# Tuning a minibinder against a Spirosoma cupin domain

The starting design is a 63-residue minibinder with three strands and a helix, lying against a cupin domain-containing protein from Spirosoma. All structures and binding outcomes here are predicted, not measured.

Target: MKLLIVSFFTFGILLKPDPMQPIVSKTYAWAELPITRKPASEQRAILEGTATDFQHIEIHATTLPPHQAPHPAHKHDDEELIIIKEGKLTVTIAGRTKTLSAGSIALMMPGDEHGFNNQGDSAATYYVMRYASKEPVDAERGKKAGGSFWIDWNGVTFQPHDKGGIRRMFDRATAMTRRFEMHVTTLNQGL

Starting binder: MSESEVAFVVLYPSSDSDREPFVFGIKLRQNGKTLIRVLLLNADDDIDDFIEEFAEELLEELE

Here is the predicted structure of the unmutated complex.
Amino acid sequence: MKLLIVSFFTFGILLKPDPMQPIVSKTYAWAELPITRKPASEQRAILEGTATDFQHIEIHATTLPPHQAPHPAHKHDDEELIIIKEGKLTVTIAGRTKTLSAGSIALMMPGDEHGFNNQGDSAATYYVMRYASKEPVDAERGKKAGGSFWIDWNGVTFQPHDKGGIRRMFDRATAMTRRFEMHVTTLNQGL
Amino acid sequence: MSESEVAFVVLYPSSDSDREPFVFGIKLRQNGKTLIRVLLLNADDDIDDFIEEFAEELLEELE
């Protein structure tokens, strides 16, 4: 095929050889997210790209039917945050296991083995955020900050304010960033 | 009484000053709709004010 092949087959070329693009500010509607259906899960793609000081950020959502896992336990070089949207998810990190409910999180340092499965009777949905810093990994910083962890929603203090309240999930260093923070805002209409 | 819960996930750059954080905001619990917004803030923005405004925008988009 001739010169026109390049322009007609950009999809394949862009997905494979091209460098990742900077992430732009955007709103994503759940109903419009592309779905990949797998035997044991559904994945909804949200975004993937670069940001300031991050060579890679990727966000997706996974839905597990009852008694399913997305894959065997594994480890990887990027850090990973999960946020449980719906249902319950059993999380194992370095041999420790906890079943967590909606709102709960787990954050894995580079190289820590982890696995997820749905041991319940209803579907579970969770967000996955994987990221890699442009700076070298600082394993000592991650260790001093406490390493991989989870936060059980049921143990988080709710701090009321005039418009609703706030739950502070975590605010700490990781192996890849000097500060990573998460909180949950509740907005009430008739307080 | 209806309520919505919006999670804000904030990755700071290598310094806590001057640089744009990556902000990922999601609605955790609500009937019928979930919206996800990713924001890159300018170094001079007040992140707390912006997060509050963003949460209000997400609530309005449910109507």

The binder's first strand pairs with the target's backbone from E181 to L187, and its third strand pairs along target K26 to W30. Its second strand rests on hydrophobic target residues, including I59 and Y127. Each variant mutates the parent, the best binder so far, and is compared with it.

## 1. Positions 5 and 6

Q: Binder E5 packs against target W153, V184 and T186 and forms a salt bridge with R167, while binder V6 pairs with target T185. What does E5->R + V6->E do?

A: Predicted binding is far weaker, and the parent stays. No reliable binding arrangement emerges, so new contacts cannot be read. The paired strand may be disrupted, but neither mutation is isolated.

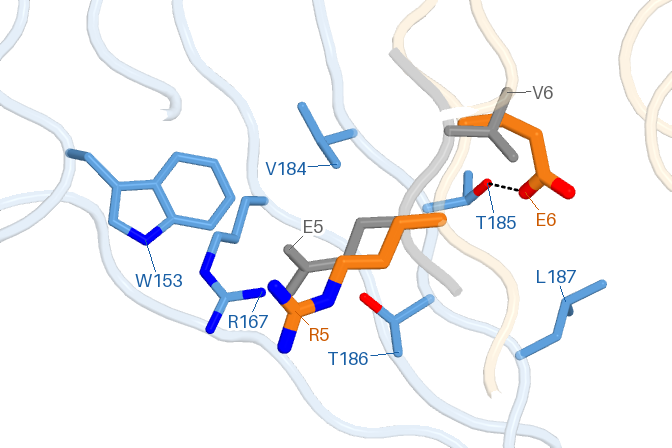
E5->R + V6->E near target W153, R167 and T185, with old side chains gray, new ones orange and target residues blue. The close-ups each come from a single predicted structure, whose polar contacts are dashed; some don't hold up in repeat predictions, and the text doesn't count them.

## 2. Positions 7 and 40

Q: Binder A7 grazes target M182 to V184, and binder L40 makes a backbone hydrogen bond to target S25. How does A7->Q + L40->F fare?

A: The modelled interface deteriorates, so both are dropped. Q7 hydrogen-bonds to target E181 and F40 meets target I46, I59 and Y127, but the binder shifts and its F22 leaves target I23 and I59. The added bulk may displace existing packing.

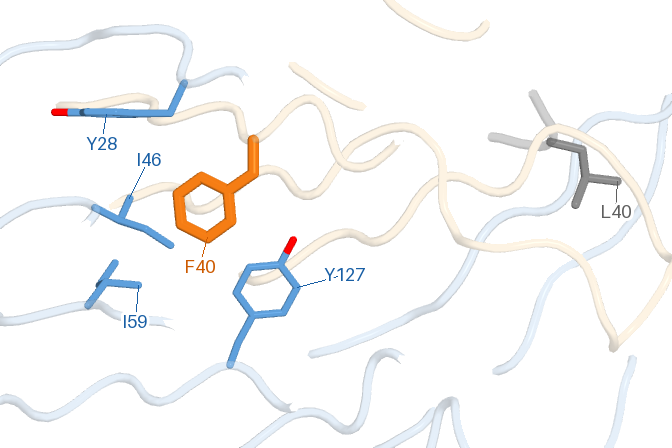
L40->F with target I46, I59 and Y127, the old binder overlaid on the new pose.

## 3. Positions 29 and 55

Q: Binder R29 rests on target A102, and binder A55 brushes target L187. What follows from R29->Q + A55->Q?

A: Predicted binding holds level, and the parent remains. Q29 has no lasting contact, while Q55 hydrogen-bonds to target T185 and packs against L187. Gain and loss may cancel.

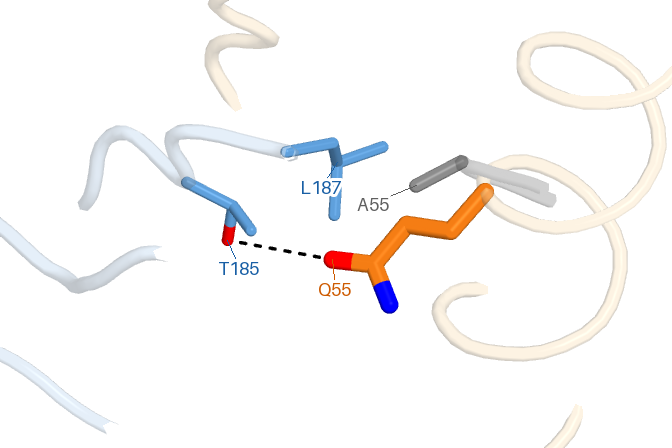
A55->Q beside target T185 and L187.

## 4. Position 28

Q: Binder L28, in the second strand, packs against target V184. What is the effect of L28->Q?

A: This mutation is predicted to boost binding, and the variant becomes the parent. Q28 packs against target K85 and hydrogen-bonds to it, as does the backbone of binder G32. An amide can accept a hydrogen bond from lysine where leucine's side chain cannot, which probably explains the gain.

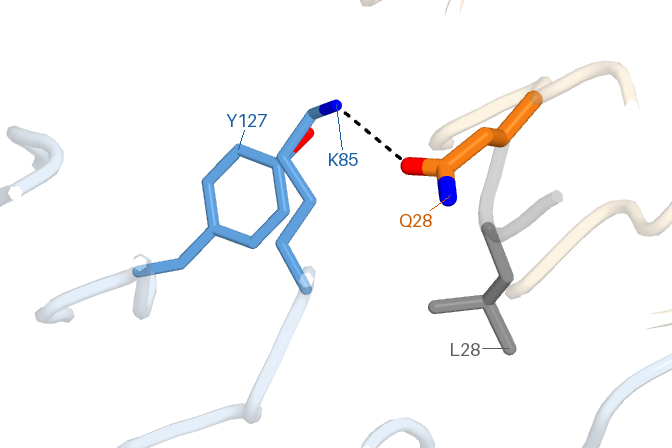
L28->Q with target K85 and Y127, the old binder overlaid on the new pose.

## 5. Positions 8 and 10

Q: Binder F8 pairs with and packs against target H183, and binder V10 pairs with target E181. What about F8->I + V10->I?

A: The modelled interface is about as good, and neither mutation is kept. Both backbone pairings persist and I8 still covers target H183, suggesting that an aromatic ring is optional there.

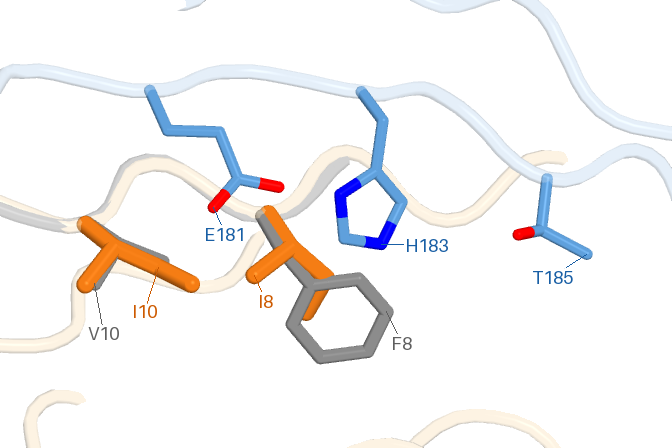
F8->I + V10->I opposite target E181 and H183.

## 6. Positions 24 and 55

Q: Binder F24 lies against target I59 and Y127, and binder A55 skims target L187. How does F24->K + A55->S turn out?

A: The modelled interface deteriorates sharply, and the parent stands. The binder sits differently, with K24 merely grazing target S25 to T27 and S55 brushing target T185. Putting a charge on a hydrophobic patch is the likelier cause, though the mutations are not separated.

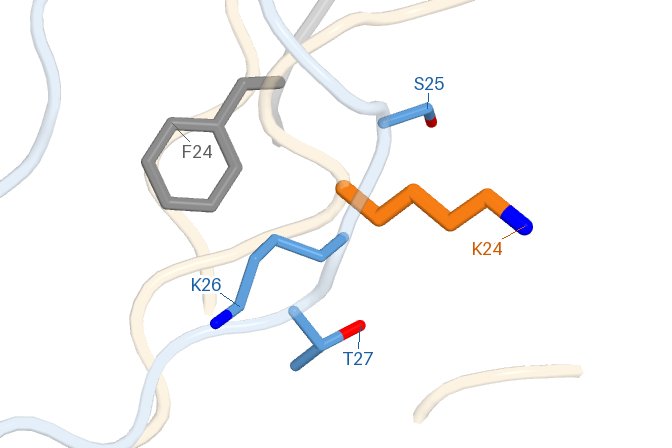
F24->K near target S25, K26 and T27, the old binder overlaid on the new pose.

## 7. Positions 8 and 38

Q: Binder F8 covers target H183, while binder V38 pairs with target K26 and packs against Y28 and L47. What does F8->I + V38->A bring?

A: Predicted binding is essentially unchanged, so the parent stays. I8 keeps the old contacts. A38 gives up the packing but retains the backbone bond, which may matter more here.

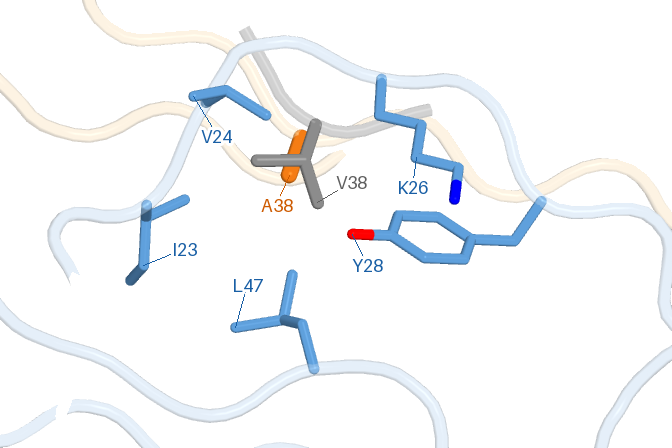
V38->A near target K26, Y28 and L47.

## 8. Positions 2 and 39

Q: Binder S2 has no stable target contact, and binder L39 only brushes target S25. What comes of S2->I + L39->V?

A: Predicted binding is stronger, and both mutations carry forward. I2 grazes target L187 and N188, and V39 still only brushes target S25. These contacts do not explain the gain, although valine's preference for strands could contribute.

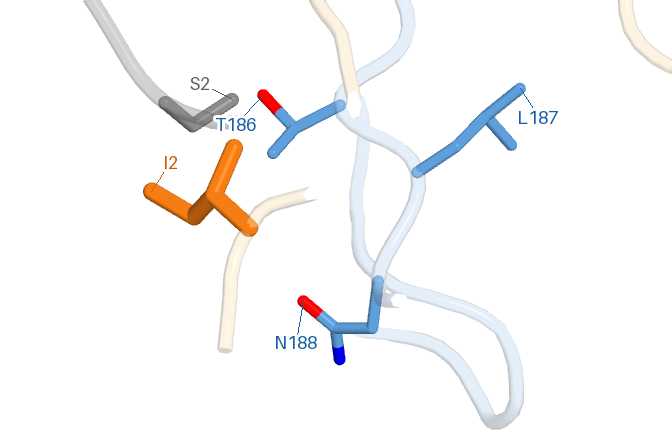
S2->I near target L187 and N188, the old binder overlaid on the new pose.

## 9. Positions 1 and 56

Q: Binder M1 skims target N188 and Q189, and helix residue E56 forms a salt bridge with target K163. How does M1->I + E56->Q compare?

A: The modelled interface neither improves nor deteriorates, and the parent remains. I1 grazes target N188 and Q56 has no lasting contact, so the salt bridge appears dispensable.

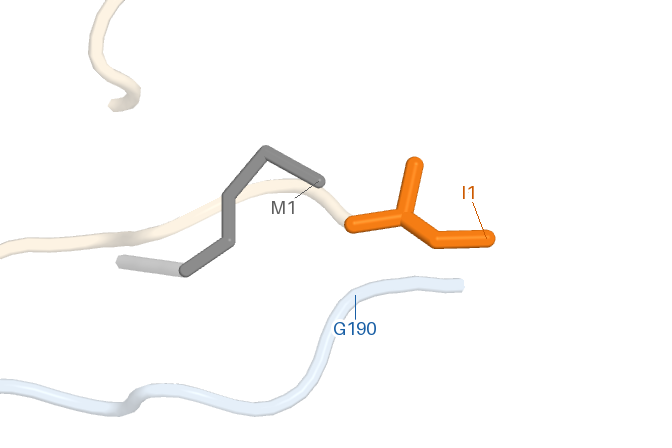
M1->I near target G190.

## 10. Positions 4 and 14

Q: Binder S4 pairs with target L187, and the backbone of binder loop residue S14 hydrogen-bonds to target D53 and R178. What does S4->Q + S14->R do?

A: Predicted binding stays about the same, and both are set aside. Q4 keeps the pairing. R14 packs against target E135, M176 and T177 and hydrogen-bonds to the backbone of P136 and A175, but repulsion from nearby target R141 may offset this.

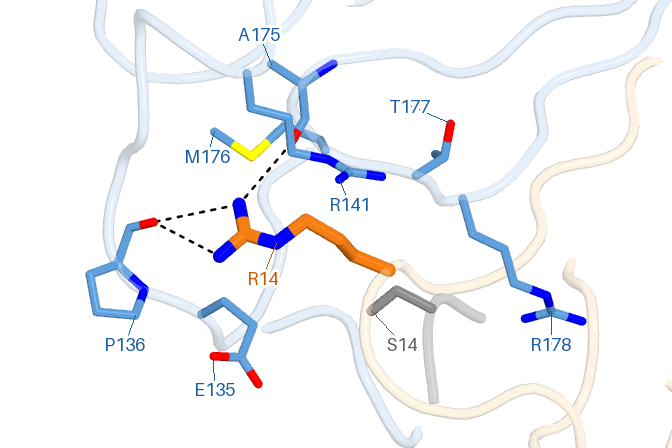
S14->R among target E135, R141, M176 and T177.

## 11. Positions 5 and 8

Q: In this parent, binder E5 packs against target W153, V184 and T186 and hydrogen-bonds to T186. Binder F8 covers target H183. What happens with E5->K + F8->Y?

A: There is no clear change in predicted binding, so the parent stays. K5 retains packing on target W153, and Y8 behaves like phenylalanine. Positive charge at position 5 therefore seems insufficient to explain variant 1.

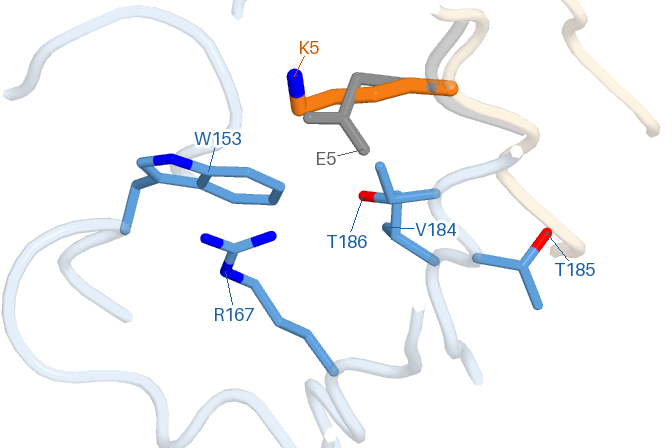
E5->K near target W153, R167 and T186.

## 12. Positions 5 and 51

Q: Binder E5 reaches target W153, V184 and T186, while helix residue I51 grazes target H183. What is the result of E5->S + I51->A?

A: The pair is predicted to diminish binding and is discarded. S5 only brushes target V184 to T186, and A51 loses steady contact. Serine may be too short to reach target W153 as glutamate and lysine do, though shrinking I51 could also loosen the binder's fold.

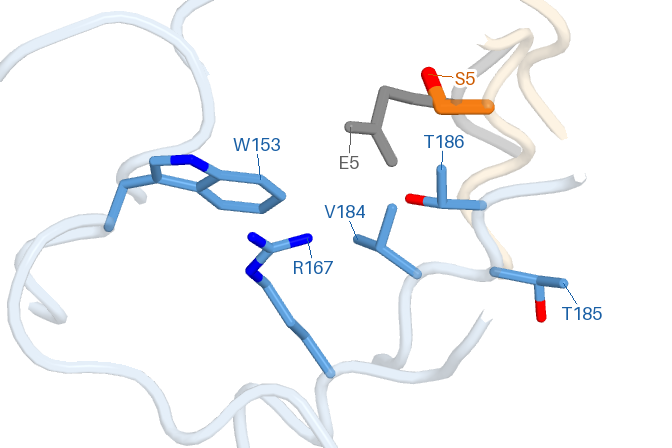
E5->S near target W153, V184 and T186.

## 13. Positions 3 and 19

Q: In the binder's loops, E3 rests on target N188 and R19 on target T52. How does E3->S + R19->I fare?

A: The modelled interface is comparable, and the parent remains. S3 skims target L187 to Q189 and I19 has no stable contact, suggesting that the original contacts contribute little.

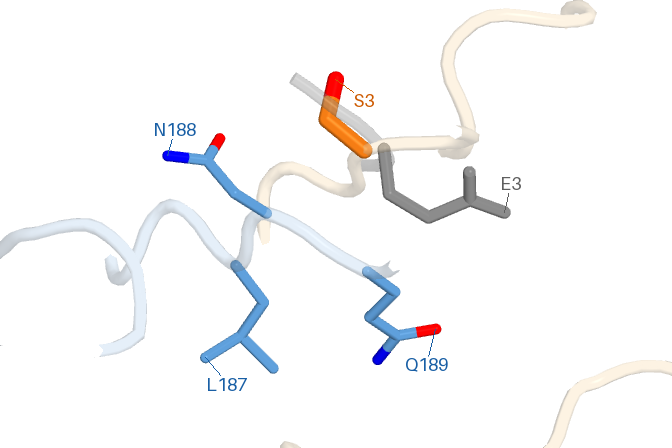
E3->S beside target L187, N188 and Q189.

## 14. Position 11

Q: Binder L11 nestles among target F54, M129, Y131, T177 and F180. What does L11->I do?

A: Predicted binding is much the same, and leucine stays. I11 loses target Y131 but keeps the other partners, so this largely hydrophobic pocket seems to accept either shape.

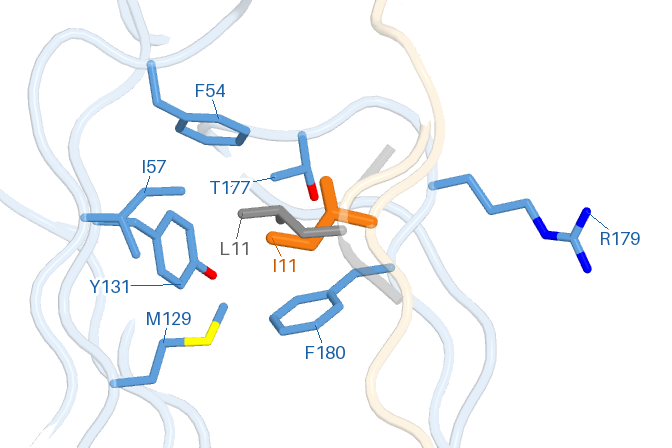
L11->I among target F54, M129, Y131 and F180.

## 15. Positions 4 and 14

Q: Binder S4 pairs with target L187, and binder S14 bonds through its backbone to target D53 and R178. What about S4->D + S14->D?

A: No real difference appears in predicted binding, and neither is kept. D4 preserves the pairing, and D14 forms a salt bridge with target R141 while lying against E135. With oppositely charged neighbours, position 14 may have little to gain from either charge.

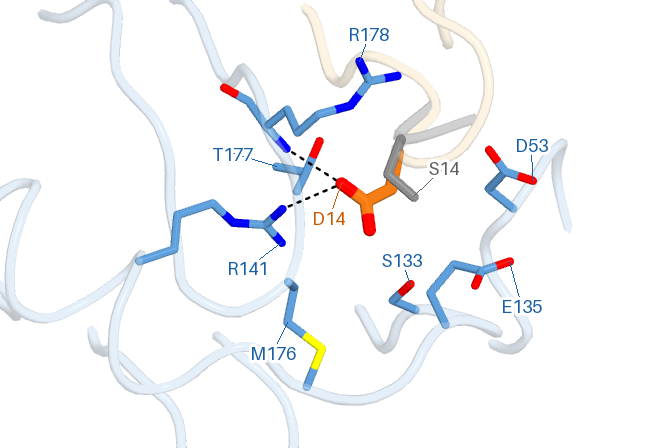
S14->D near target D53, E135 and R141.

## 16. Position 20

Q: Binder loop residue E20 lightly touches target T52. What follows from E20->S?

A: The modelled interface holds steady, as does the parent. S20 touches target T52 just as lightly, so the charge probably matters little.

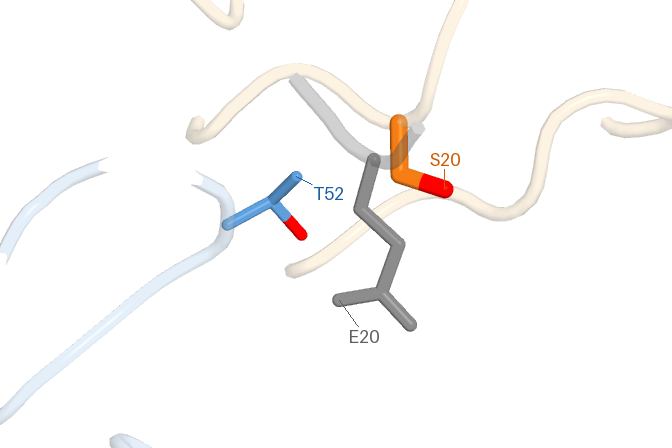
E20->S beside target T52.

## 17. Positions 4 and 56

Q: Binder S4 pairs with target L187, and binder E56 forms a salt bridge with target K163. How does S4->Y + E56->Y turn out?

A: The modelled interface improves, making this variant the parent. Y4 keeps the pairing and Y56 packs against target K163, while binder L11 gains target I57. Tyrosine suits strands and can lie along a lysine's hydrocarbon stem, so either mutation may be responsible.

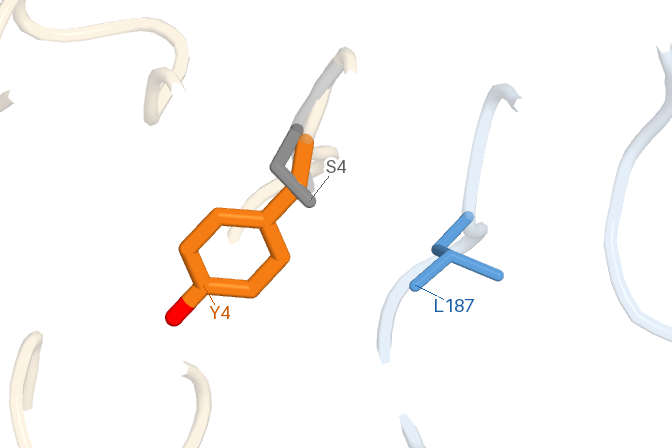
S4->Y opposite target L187.

## 18. Positions 8 and 39

Q: Binder F8 pairs with and covers target H183, and binder V39 brushes target S25. What does F8->H + V39->H do?

A: Predicted binding is weaker, so the parent stands. H8 keeps the backbone bond but no longer packs against target H183, and H39 still only grazes target S25. Histidine may be too polar to cover H183 as phenylalanine, isoleucine and tyrosine do, though position 39 could share the blame.

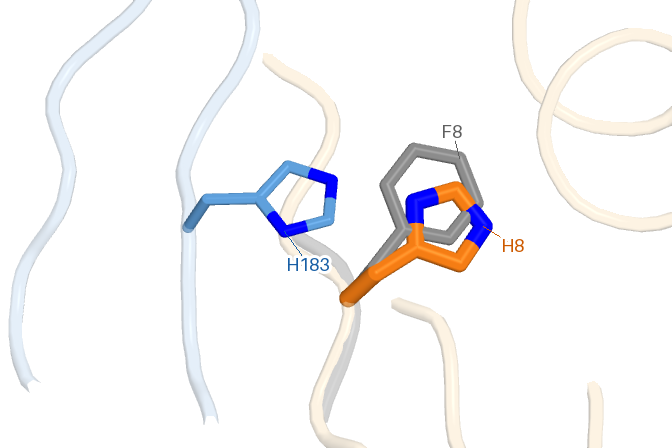
F8->H opposite target H183.

## The resulting binder

Variant 17 is the best overall, carrying S2->I + S4->Y + L28->Q + L39->V + E56->Y. Its predicted binding is far stronger than the starting design's, and its interface is modelled with confidence.

Final binder: MIEYEVAFVVLYPSSDSDREPFVFGIKQRQNGKTLIRVVLLNADDDIDDFIEEFAYELLEELE

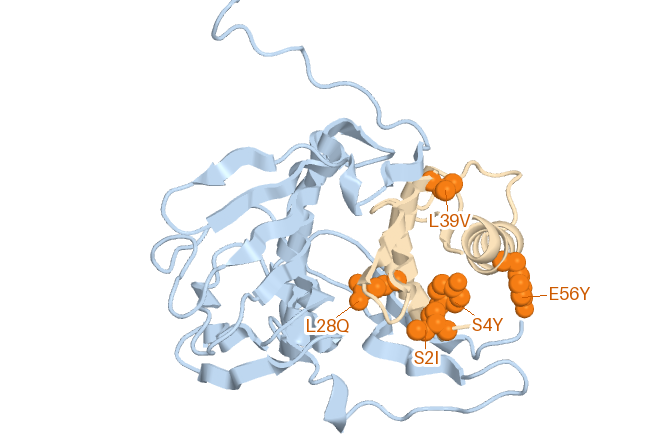
The final complex, with the target pale blue, the binder pale orange and side chains that differ from the start as orange spheres.

## What this target wants

The predictions favor a binder that pairs with target strands on both sides: binder positions 4, 6, 8 and 10 along target E181 to L187, and 34, 36 and 38 along target K26 to W30.

Between them, the models retain hydrophobic side chains: binder V9 against target L81, F180 and M182, leucine or isoleucine at 11 by target F54, and binder F22, F24, I26 and I36 on the surface around target I59 and Y127. They favor a long side chain at binder position 5 to reach target W153, and phenylalanine, isoleucine or tyrosine at 8.

The clearest single gain is binder Q28 meeting target K85. Binder I2 with V39, and Y4 with Y56, are favored as pairs, while changes at loop positions 14, 19 and 20 bring no net benefit.

The predictions disfavor R5 with E6 and K24 with S55 most strongly, followed by Q7 with F40, S5 with A51, and H8 with H39. They favor keeping strand pairing and hydrophobic packing intact over adding contacts that displace them.